Substitutions in a nanobody against a DUF3052 domain-containing protein

The starting design was a nanobody (VHH) modelled against a DUF3052 domain-containing protein from the Terrabacteria group. It sat across a helix and the neighbouring strand, using all three CDR loops and part of its framework. The structures here were computed rather than measured, so every effect on binding should be read as a prediction.

Target sequence, possibly a single domain of the protein: MDASVIKKLQFKSGTKAAVLNAPPGYVDESIPVSESLTGAAGQSLDFVQVFVRNAGDLARVIPEVQKALKHDGLLWISYPKGSSKVKTDLNRDILWKEMEQYHLLGVSLVSIDETWSAMRFRPADKVGSSP

Starting nanobody: ELQLVESGGGLVQAGGSLTVSCAASGRTSSIYATGWSRQAPGKERELVAGISRSGTTYYADTVKGRFTISRDNAKNTLYLQMNSLKPEDTAMYYCAAIAFIGDDSLSYYWGQGTQVTVSG

Predicted complex (target, then binder):
Amino acid sequence: MDASVIKKLQFKSGTKAAVLNAPPGYVDESIPVSESLTGAAGQSLDFVQVFVRNAGDLARVIPEVQKALKHDGLLWISYPKGSSKVKTDLNRDILWKEMEQYHLLGVSLVSIDETWSAMRFRPADKVGSSP
Amino acid sequence: ELQLVESGGGLVQAGGSLTVSCAASGRTSSIYATGWSRQAPGKERELVAGISRSGTTYYADTVKGRFTISRDNAKNTLYLQMNSLKPEDTAMYYCAAIAFIGDDSLSYYWGQGTQVTVSG
């Protein structure tokens, strides 16, 4: 995760963070993040980024993320771009719709690299509030 | 460009009812969710009610059972029916939308607001 990505994702130094299922080289030793949710009980995390390839991955991981992430903590779901060669049943519209069942609404979309996009989700009750 | 224009605000007595409307124009097919937020003097802007493209509705706890959000897709108009109004409902009411900017961004769009004042 380079400096431009850190800024796009609103990642701050000192944040309690997890990055899950990341592609090789995305997380390196200079970035103080966990690569699992182990030990994050009680909604203690400020930031979670999850790389998913399909809707099934999403259904498996989001309930566990909701147990680990603070209410209205930073949540980014990374999924393959339509222009990538990664086989997927996800796109921007499908992801946005699938997250509604968790009462999470998409509010921001950024490019990570040539392969991955990331969408930020917030609890529905927080959408439209002041920053 | 997506534009949102609110109307229907005004002065109403406590216990009364009021409907506010929001007309959307421009790229309305890019809207993924729309709703109402409000801001009272000295307070932060807060969500009042929302409705997604799929028709799922969302309400703040403080307005559940009193306010109803609805939309008319043929007219690109969003409504908020406010019943049993209380002085604490006094605020500037803003129509909002979550929509794509081009292919790569989601963004919030806001109207200019319509004032609702509940006296008594």
């Amino acid at each position: 995760m380079d400096a431009s990505v850190i800024k796009k994702l609103q990642f701050k130094s000192g944040t309690k963070a997890a990055v899950l299922n990341a592609p090789p080289g995305y997380v390196d030793e200079s970035i103080p993040v966990s690569e699992s949710l182990t030990g994050a009980a009680g909604q203690s995390l400020d930031f979670v980024q999850v790389f998913v390839r399909n809707a099934g991955d999403l259904a498996r991981v989001i309930p566990e993320v909701q147990k680990a992430l603070k209410h209205d903590g930073l949540l980014w779901i990374s999924y393959p771009k339509g222009s990538s060669k990664v086989k997927t049943d996800l796109n921007r519209d499908i992801l946005w719709k699938e997250m509604e069942q968790y009462h999470l609404l998409g509010v921001s979309l950024v490019s990570i690299d040539e392969t991955w996009s990331a969408m930020r989700f917030r609890p529905a009750d927080k959408v439209g509030s002041s920053p | 460009e997506l534009q949102l224009v609110e109307s229907g605000g005004g002065l109403v007595q406590a216990g009364g009812s009021l409907t506010v409307s929001c007309a959307a124009s421009g790229r309305t097919s890019s809207i993924y969710a729309t709703g109402w937020s409000r801001q009272a003097p000295g307070k932060e802007r807060e969500l009042v009610a929302g409705i997604s493209r799929s028709g799922t509705t969302y309400y703040a706890d403080t307005v559940k059972g009193r306010f109803t959000i609805s939309r008319d897709n043929a007219k690109n108009t969003l409504y908020l029916q406010m019943n049993s109004l209380k002085p604490e409902d006094t605020a500037m009411y803003y129509c909002a939308a979550i929509a794509f900017i081009g292919d790569d961004s989601l963004s919030y769009y806001w109207g200019q607001g319509t004032q609702v004042t509940v006296s008594g």

Numbering is sequential along each chain and follows no antibody scheme. On the target's helix, binder Tyr32 hydrogen-bonded to Asp93, binder Tyr32, Ala33 and Ser52 lay against Trp96, and binder Ser52 and Ser54 hydrogen-bonded to Glu100. Binder Tyr58 rested on target Leu105 and Ala124. From CDR3, Phe100 met target Arg92 and Leu109, Leu106 covered target Val107 and Ser108, and Tyr108 touched target Val107 and Val127. The framework reached target Asp125 and Gly128. Each substitution was made in the baseline, meaning the best nanobody up to that point.

Trial 1, Tyr32Ala in CDR1, ranked better than the start. Alanine gave up the tyrosine's hydrogen bond and packing with target Asp93 but stayed against Trp96, while binder Asp103 gained a salt bridge to target Arg92. Removing the bulky ring may have let the loops settle more comfortably on the helix. Ala32 was carried forward.

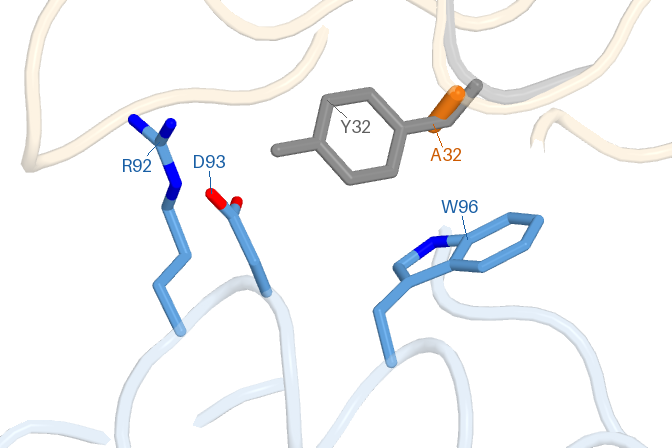
Tyr32Ala, with the old side chain in gray, the new one in orange, and target Arg92, Asp93 and Trp96 in blue. In every panel, a dashed line is a polar contact in that particular model; the discussion ignores those that don't recur across predictions.

In trial 2, Phe100Thr in CDR3 scored below the baseline. Phenylalanine had lain against target Arg92 and Trp96, whereas threonine reached only Arg92. Nearby contacts shifted too, with binder Asp103 trading its salt bridge to Arg92 for a backbone hydrogen bond. A short, polar side chain probably could not fill the ring's space.

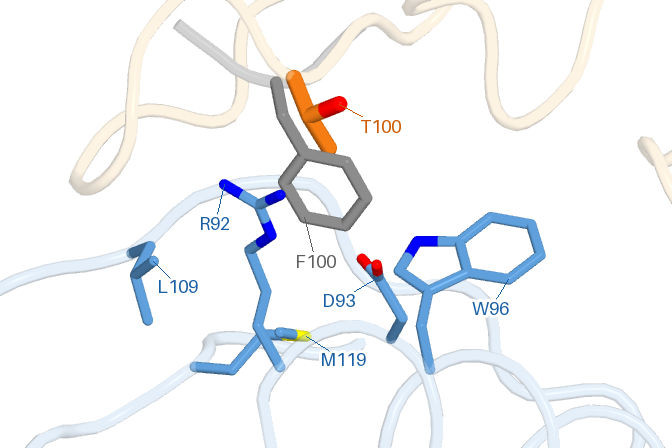
Phe100Thr beside target Arg92, Trp96, Leu109 and Met119.

Leu106Tyr, also in CDR3, ranked far worse in trial 3. Leucine had fitted along the target strand from Gly106 to Leu109 and against Met119. With tyrosine, the nanobody could not be placed reliably, leaving no new contacts to interpret. The larger, hydroxyl-bearing ring plausibly did not fit this close-packed site.

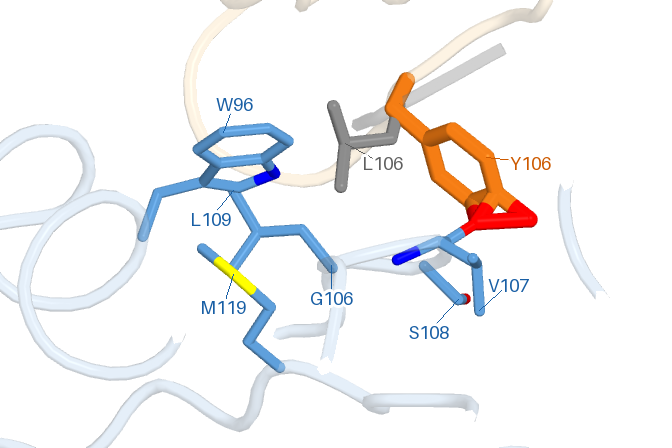
Leu106Tyr with target Trp96, Met119 and the strand from Gly106 to Leu109.

Trial 4, Asp103Glu in CDR3, came out about level and was not kept. The longer acid lost the salt bridge and only grazed target Gly82, Ser83, Arg92 and Leu109. Among other shifts, binder Asp104 gained a salt bridge to target Lys81, which may have compensated.

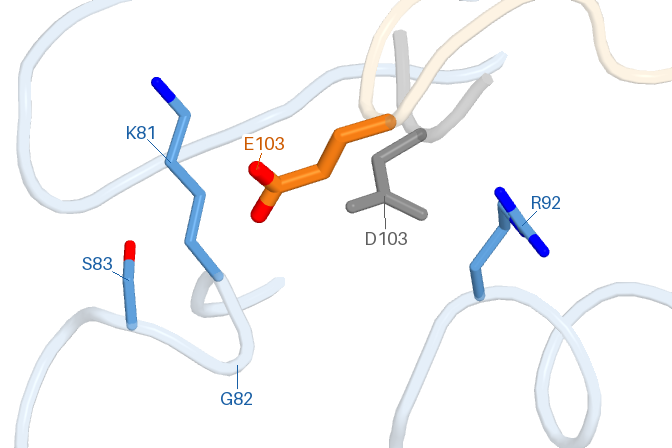
Asp103Glu near target Lys81, Gly82, Ser83 and Arg92.

With Phe100Gln in trial 5, the design was expected to be a far weaker binder. No dependable binding arrangement emerged once the ring against target Arg92 and Trp96 was gone. Together with the threonine result, this suggested that a polar side chain without a ring was a poor replacement for a broad, flat packing surface.

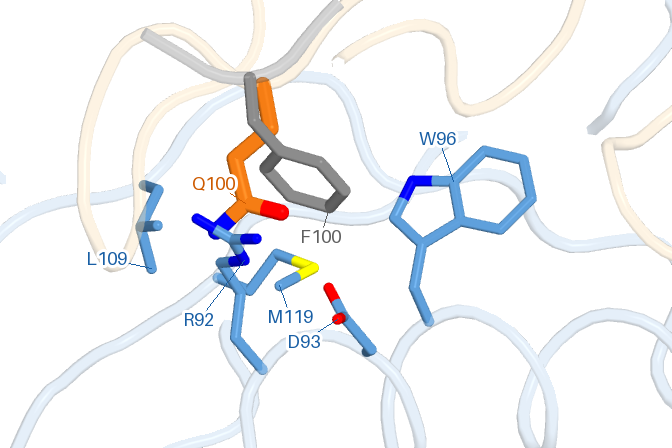
Phe100Gln laid onto the earlier design's pose, with target Arg92, Trp96, Leu109 and Met119.

Trial 6, Arg53Gln in CDR2, was inferior by the score. Arginine had formed a salt bridge with target Asp93, while neutral glutamine found no lasting partner. The contact from binder Ala33 to target Trp96 also disappeared, as did the bridge from binder Asp103 to target Arg92. A positive charge near Asp93 may have helped position the loops.

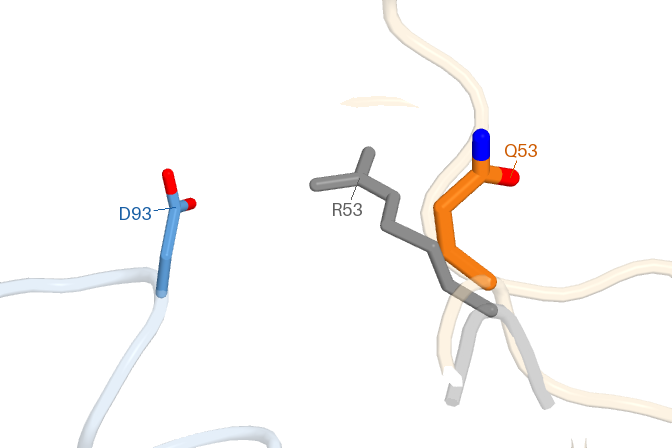
Arg53Gln and target Asp93.

Tyr58Gln in CDR2 came out behind in the prediction in trial 7. Tyrosine had both hydrogen-bonded to target Glu100 and packed against Leu105 and Ala124. Glutamine lost the bond and merely brushed the other two residues, and binder Ala33 and Ser52 came away from target Trp96. The pairing of a nonpolar ring with a polar tip seemed to suit this mixed surface.

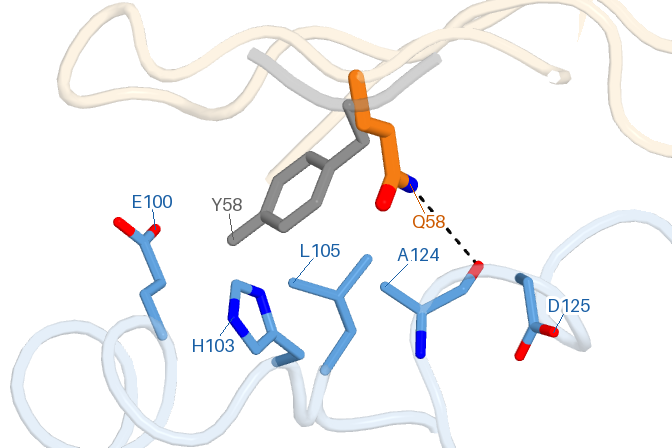
Tyr58Gln among target Glu100, Leu105 and Ala124.

In trial 8, Tyr108Ala in CDR3 ranked about the same, and the baseline stayed. Alanine made no steady contact where tyrosine had rested on target Val107 and Val127. The ring apparently contributed little overall, despite its place in the interface.

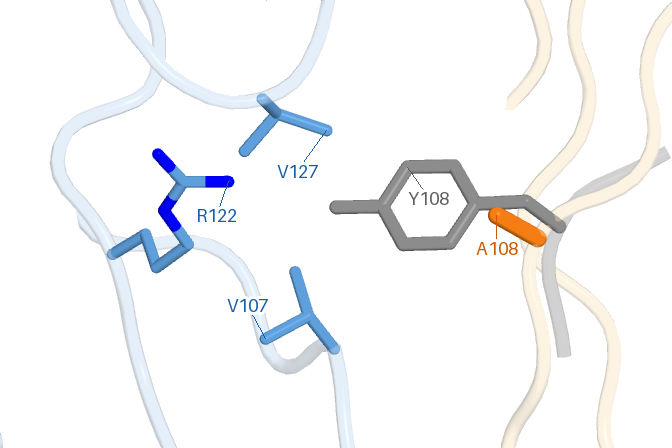
Tyr108Ala with target Val107, Arg122 and Val127.

Trial 9, Arg53Ser, scored below the baseline. Like glutamine, serine lost the salt bridge to target Asp93. Binder Ala33 and Ser52 also left target Trp96, and binder Tyr58 lost its hydrogen bond to target Glu100. Two neutral replacements of different sizes had now fallen behind, pointing to arginine's charge or reach as the useful feature.

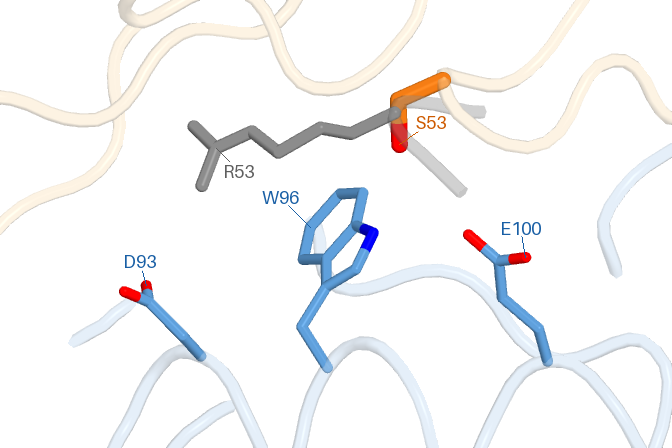
Arg53Ser near target Asp93, Trp96 and Glu100.

Thr56Arg in CDR2 was superior by the score in trial 10. Threonine had hydrogen-bonded to target Glu100, and arginine packed against that residue instead. A long, positive side chain beside an acid may have been electrostatically favorable, although no salt bridge was modelled. The baseline became Tyr32Ala/Thr56Arg.

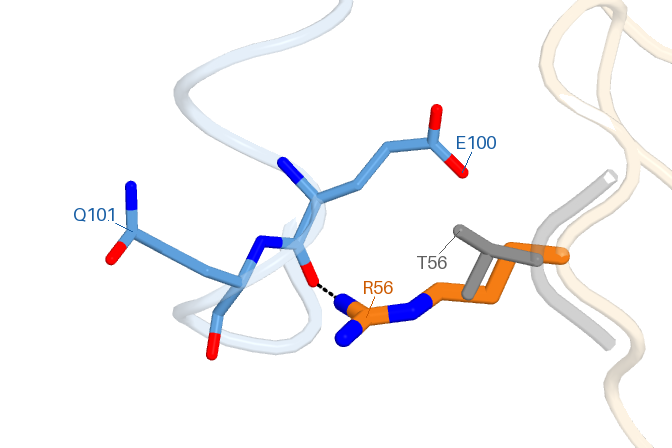
Thr56Arg beside target Glu100 and Gln101.

In trial 11, Tyr108Ile came out ahead in the prediction. Tyrosine's packing against target Val107 and Val127 gave way to light contact with those residues and Gly128, so the contacts alone did not explain the gain. Since alanine had only tied with tyrosine, isoleucine perhaps offered useful nonpolar surface without the ring's bulk. Ile108 joined the baseline.

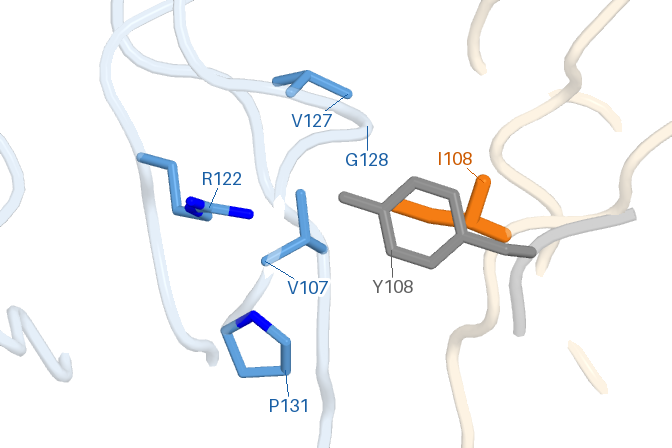
Tyr108Ile with target Val107, Val127 and Gly128.

Trial 12, Phe100Tyr, scored on a par with this baseline and was not adopted. Tyrosine kept the packing with target Arg92 and Leu109 but lost that with Trp96 and Met119. Set beside threonine and glutamine, this suggested that having an aromatic ring mattered more than touching Trp96 specifically, and that a hydroxyl was tolerable.

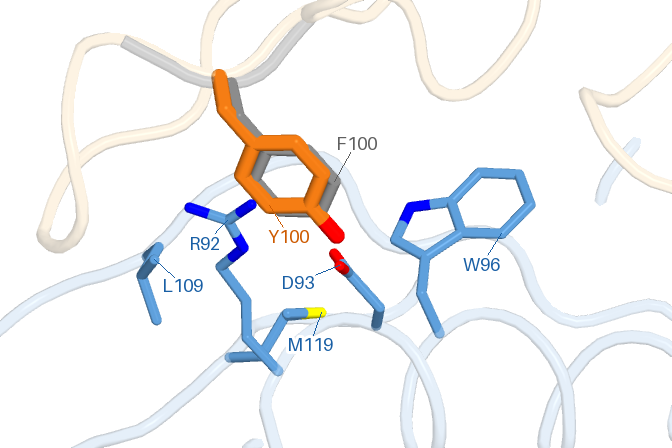
Phe100Tyr among target Arg92, Trp96, Leu109 and Met119.

Asp103Glu returned on the updated baseline in trial 13 and again left the ranking essentially unchanged. The salt bridge gave way to glancing contacts with target Tyr79, Gly82, Arg92 and Leu109. This time no replacement bridge appeared, implying that the original one was worth little by itself. Aspartate stayed.

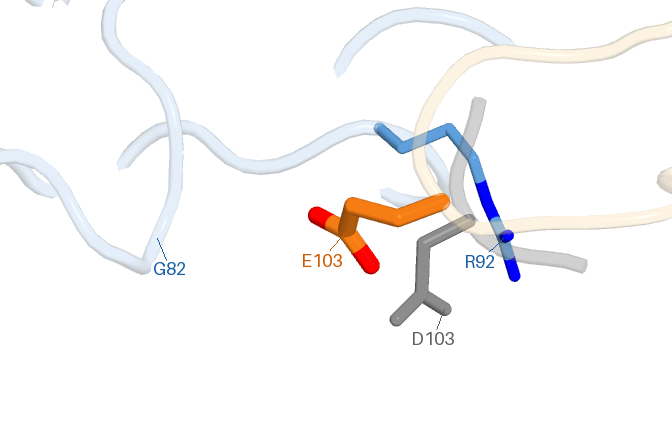
Asp103Glu near target Gly82 and Arg92.

Trial 14, Ser107Glu in CDR3, made no clear difference to the score and was set aside. Serine had only skimmed target Val107, and glutamate held no consistent contact, so its charge probably faced solvent.

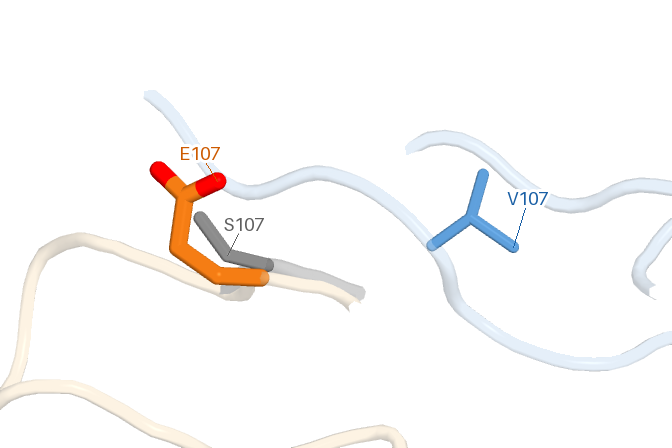
Ser107Glu and target Val107.

Ser107Asp, in trial 15, also ranked alongside the baseline. Aspartate retained serine's faint contact with target Val107. With both acids tolerated, the position looked peripheral, and serine remained.

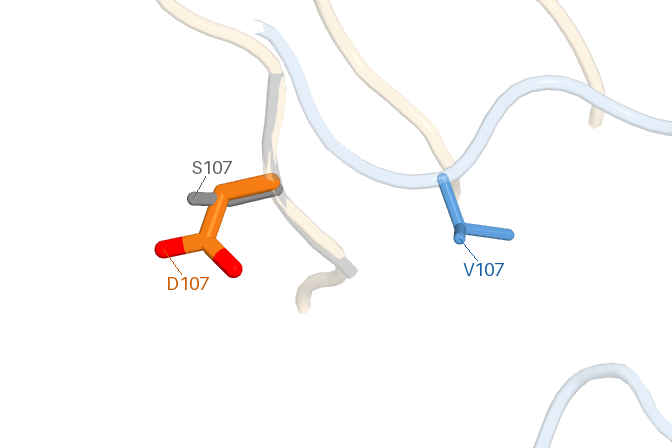
Ser107Asp and target Val107.

In trial 16, Gly102Asp in CDR3 came out roughly even and was not carried forward. The hydrogen bond to target Arg92 survived, as a bond made through the backbone can when the side chain changes. Binder Asp104 gained a hydrogen bond to target Ser117 while binder Leu106 lost contact with target Met119, shifts that may have offset each other.

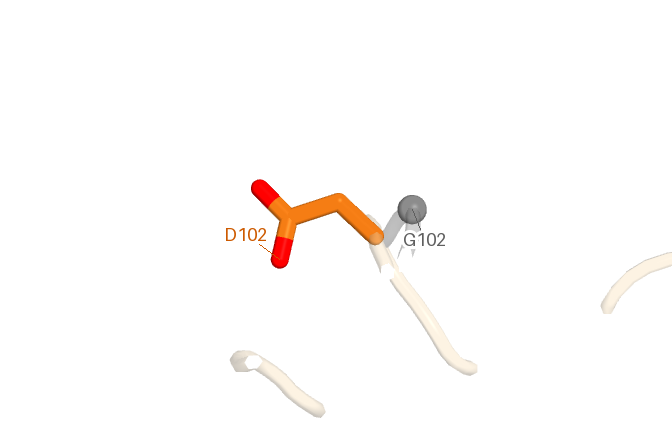
Gly102Asp, with no target residue close enough to be drawn.

Trial 17, Ile98Val in CDR3, scored far below the baseline. Isoleucine had packed against target Leu105 and Val127, whereas valine made only marginal contact with Trp96, Gly106 and Val127. Although valine is just one carbon smaller, that extra reach seemed necessary to engage this hydrophobic patch.

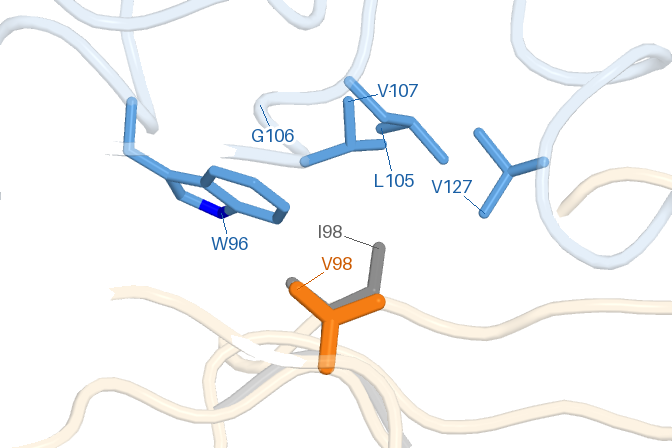
Ile98Val with target Trp96, Leu105, Gly106 and Val127.

The best design overall was Tyr32Ala/Thr56Arg/Tyr108Ile, which ranked far better than the start and had a confidently predicted interface.

Final nanobody: ELQLVESGGGLVQAGGSLTVSCAASGRTSSIAATGWSRQAPGKERELVAGISRSGRTYYADTVKGRFTISRDNAKNTLYLQMNSLKPEDTAMYYCAAIAFIGDDSLSIYWGQGTQVTVSG

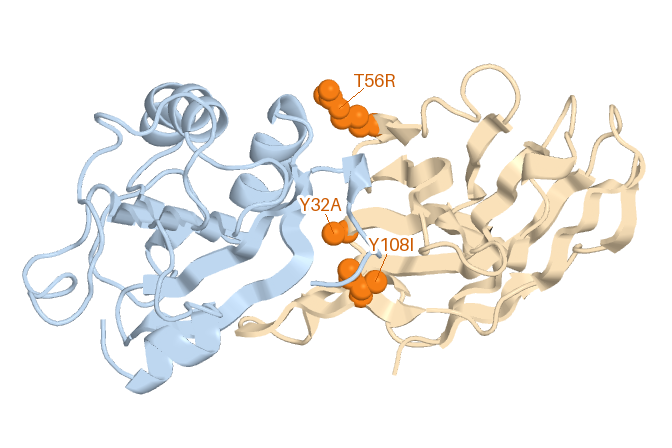
The whole final complex, with the target in pale blue, the binder in pale orange and the Tyr32Ala/Thr56Arg/Tyr108Ile side chains as orange spheres.

Against this target, the predictions favored closely fitted hydrophobic residues in CDR3: Ile98 against target Leu105 and Val127, Leu106 along the target strand, and phenylalanine or tyrosine at binder position 100 beside target Arg92 and Leu109. In CDR2, facing the helix's acidic residues, they favored arginine at positions 53 and 56, although the Arg53 salt bridge was not among the final model's contacts. They also favored binder Tyr58, which hydrogen-bonded to target Glu100 alongside the untested Ser52 and Ser54. Alanine at binder position 32 and isoleucine at 108 were preferred to tyrosine, while the acidic substitutions at 102, 103 and 107 brought no clear benefit. The binder changes to avoid, by these predictions, were shortening Ile98, enlarging Leu106 to tyrosine, replacing the ring at 58 or 100 with a non-aromatic polar side chain, and neutralizing Arg53.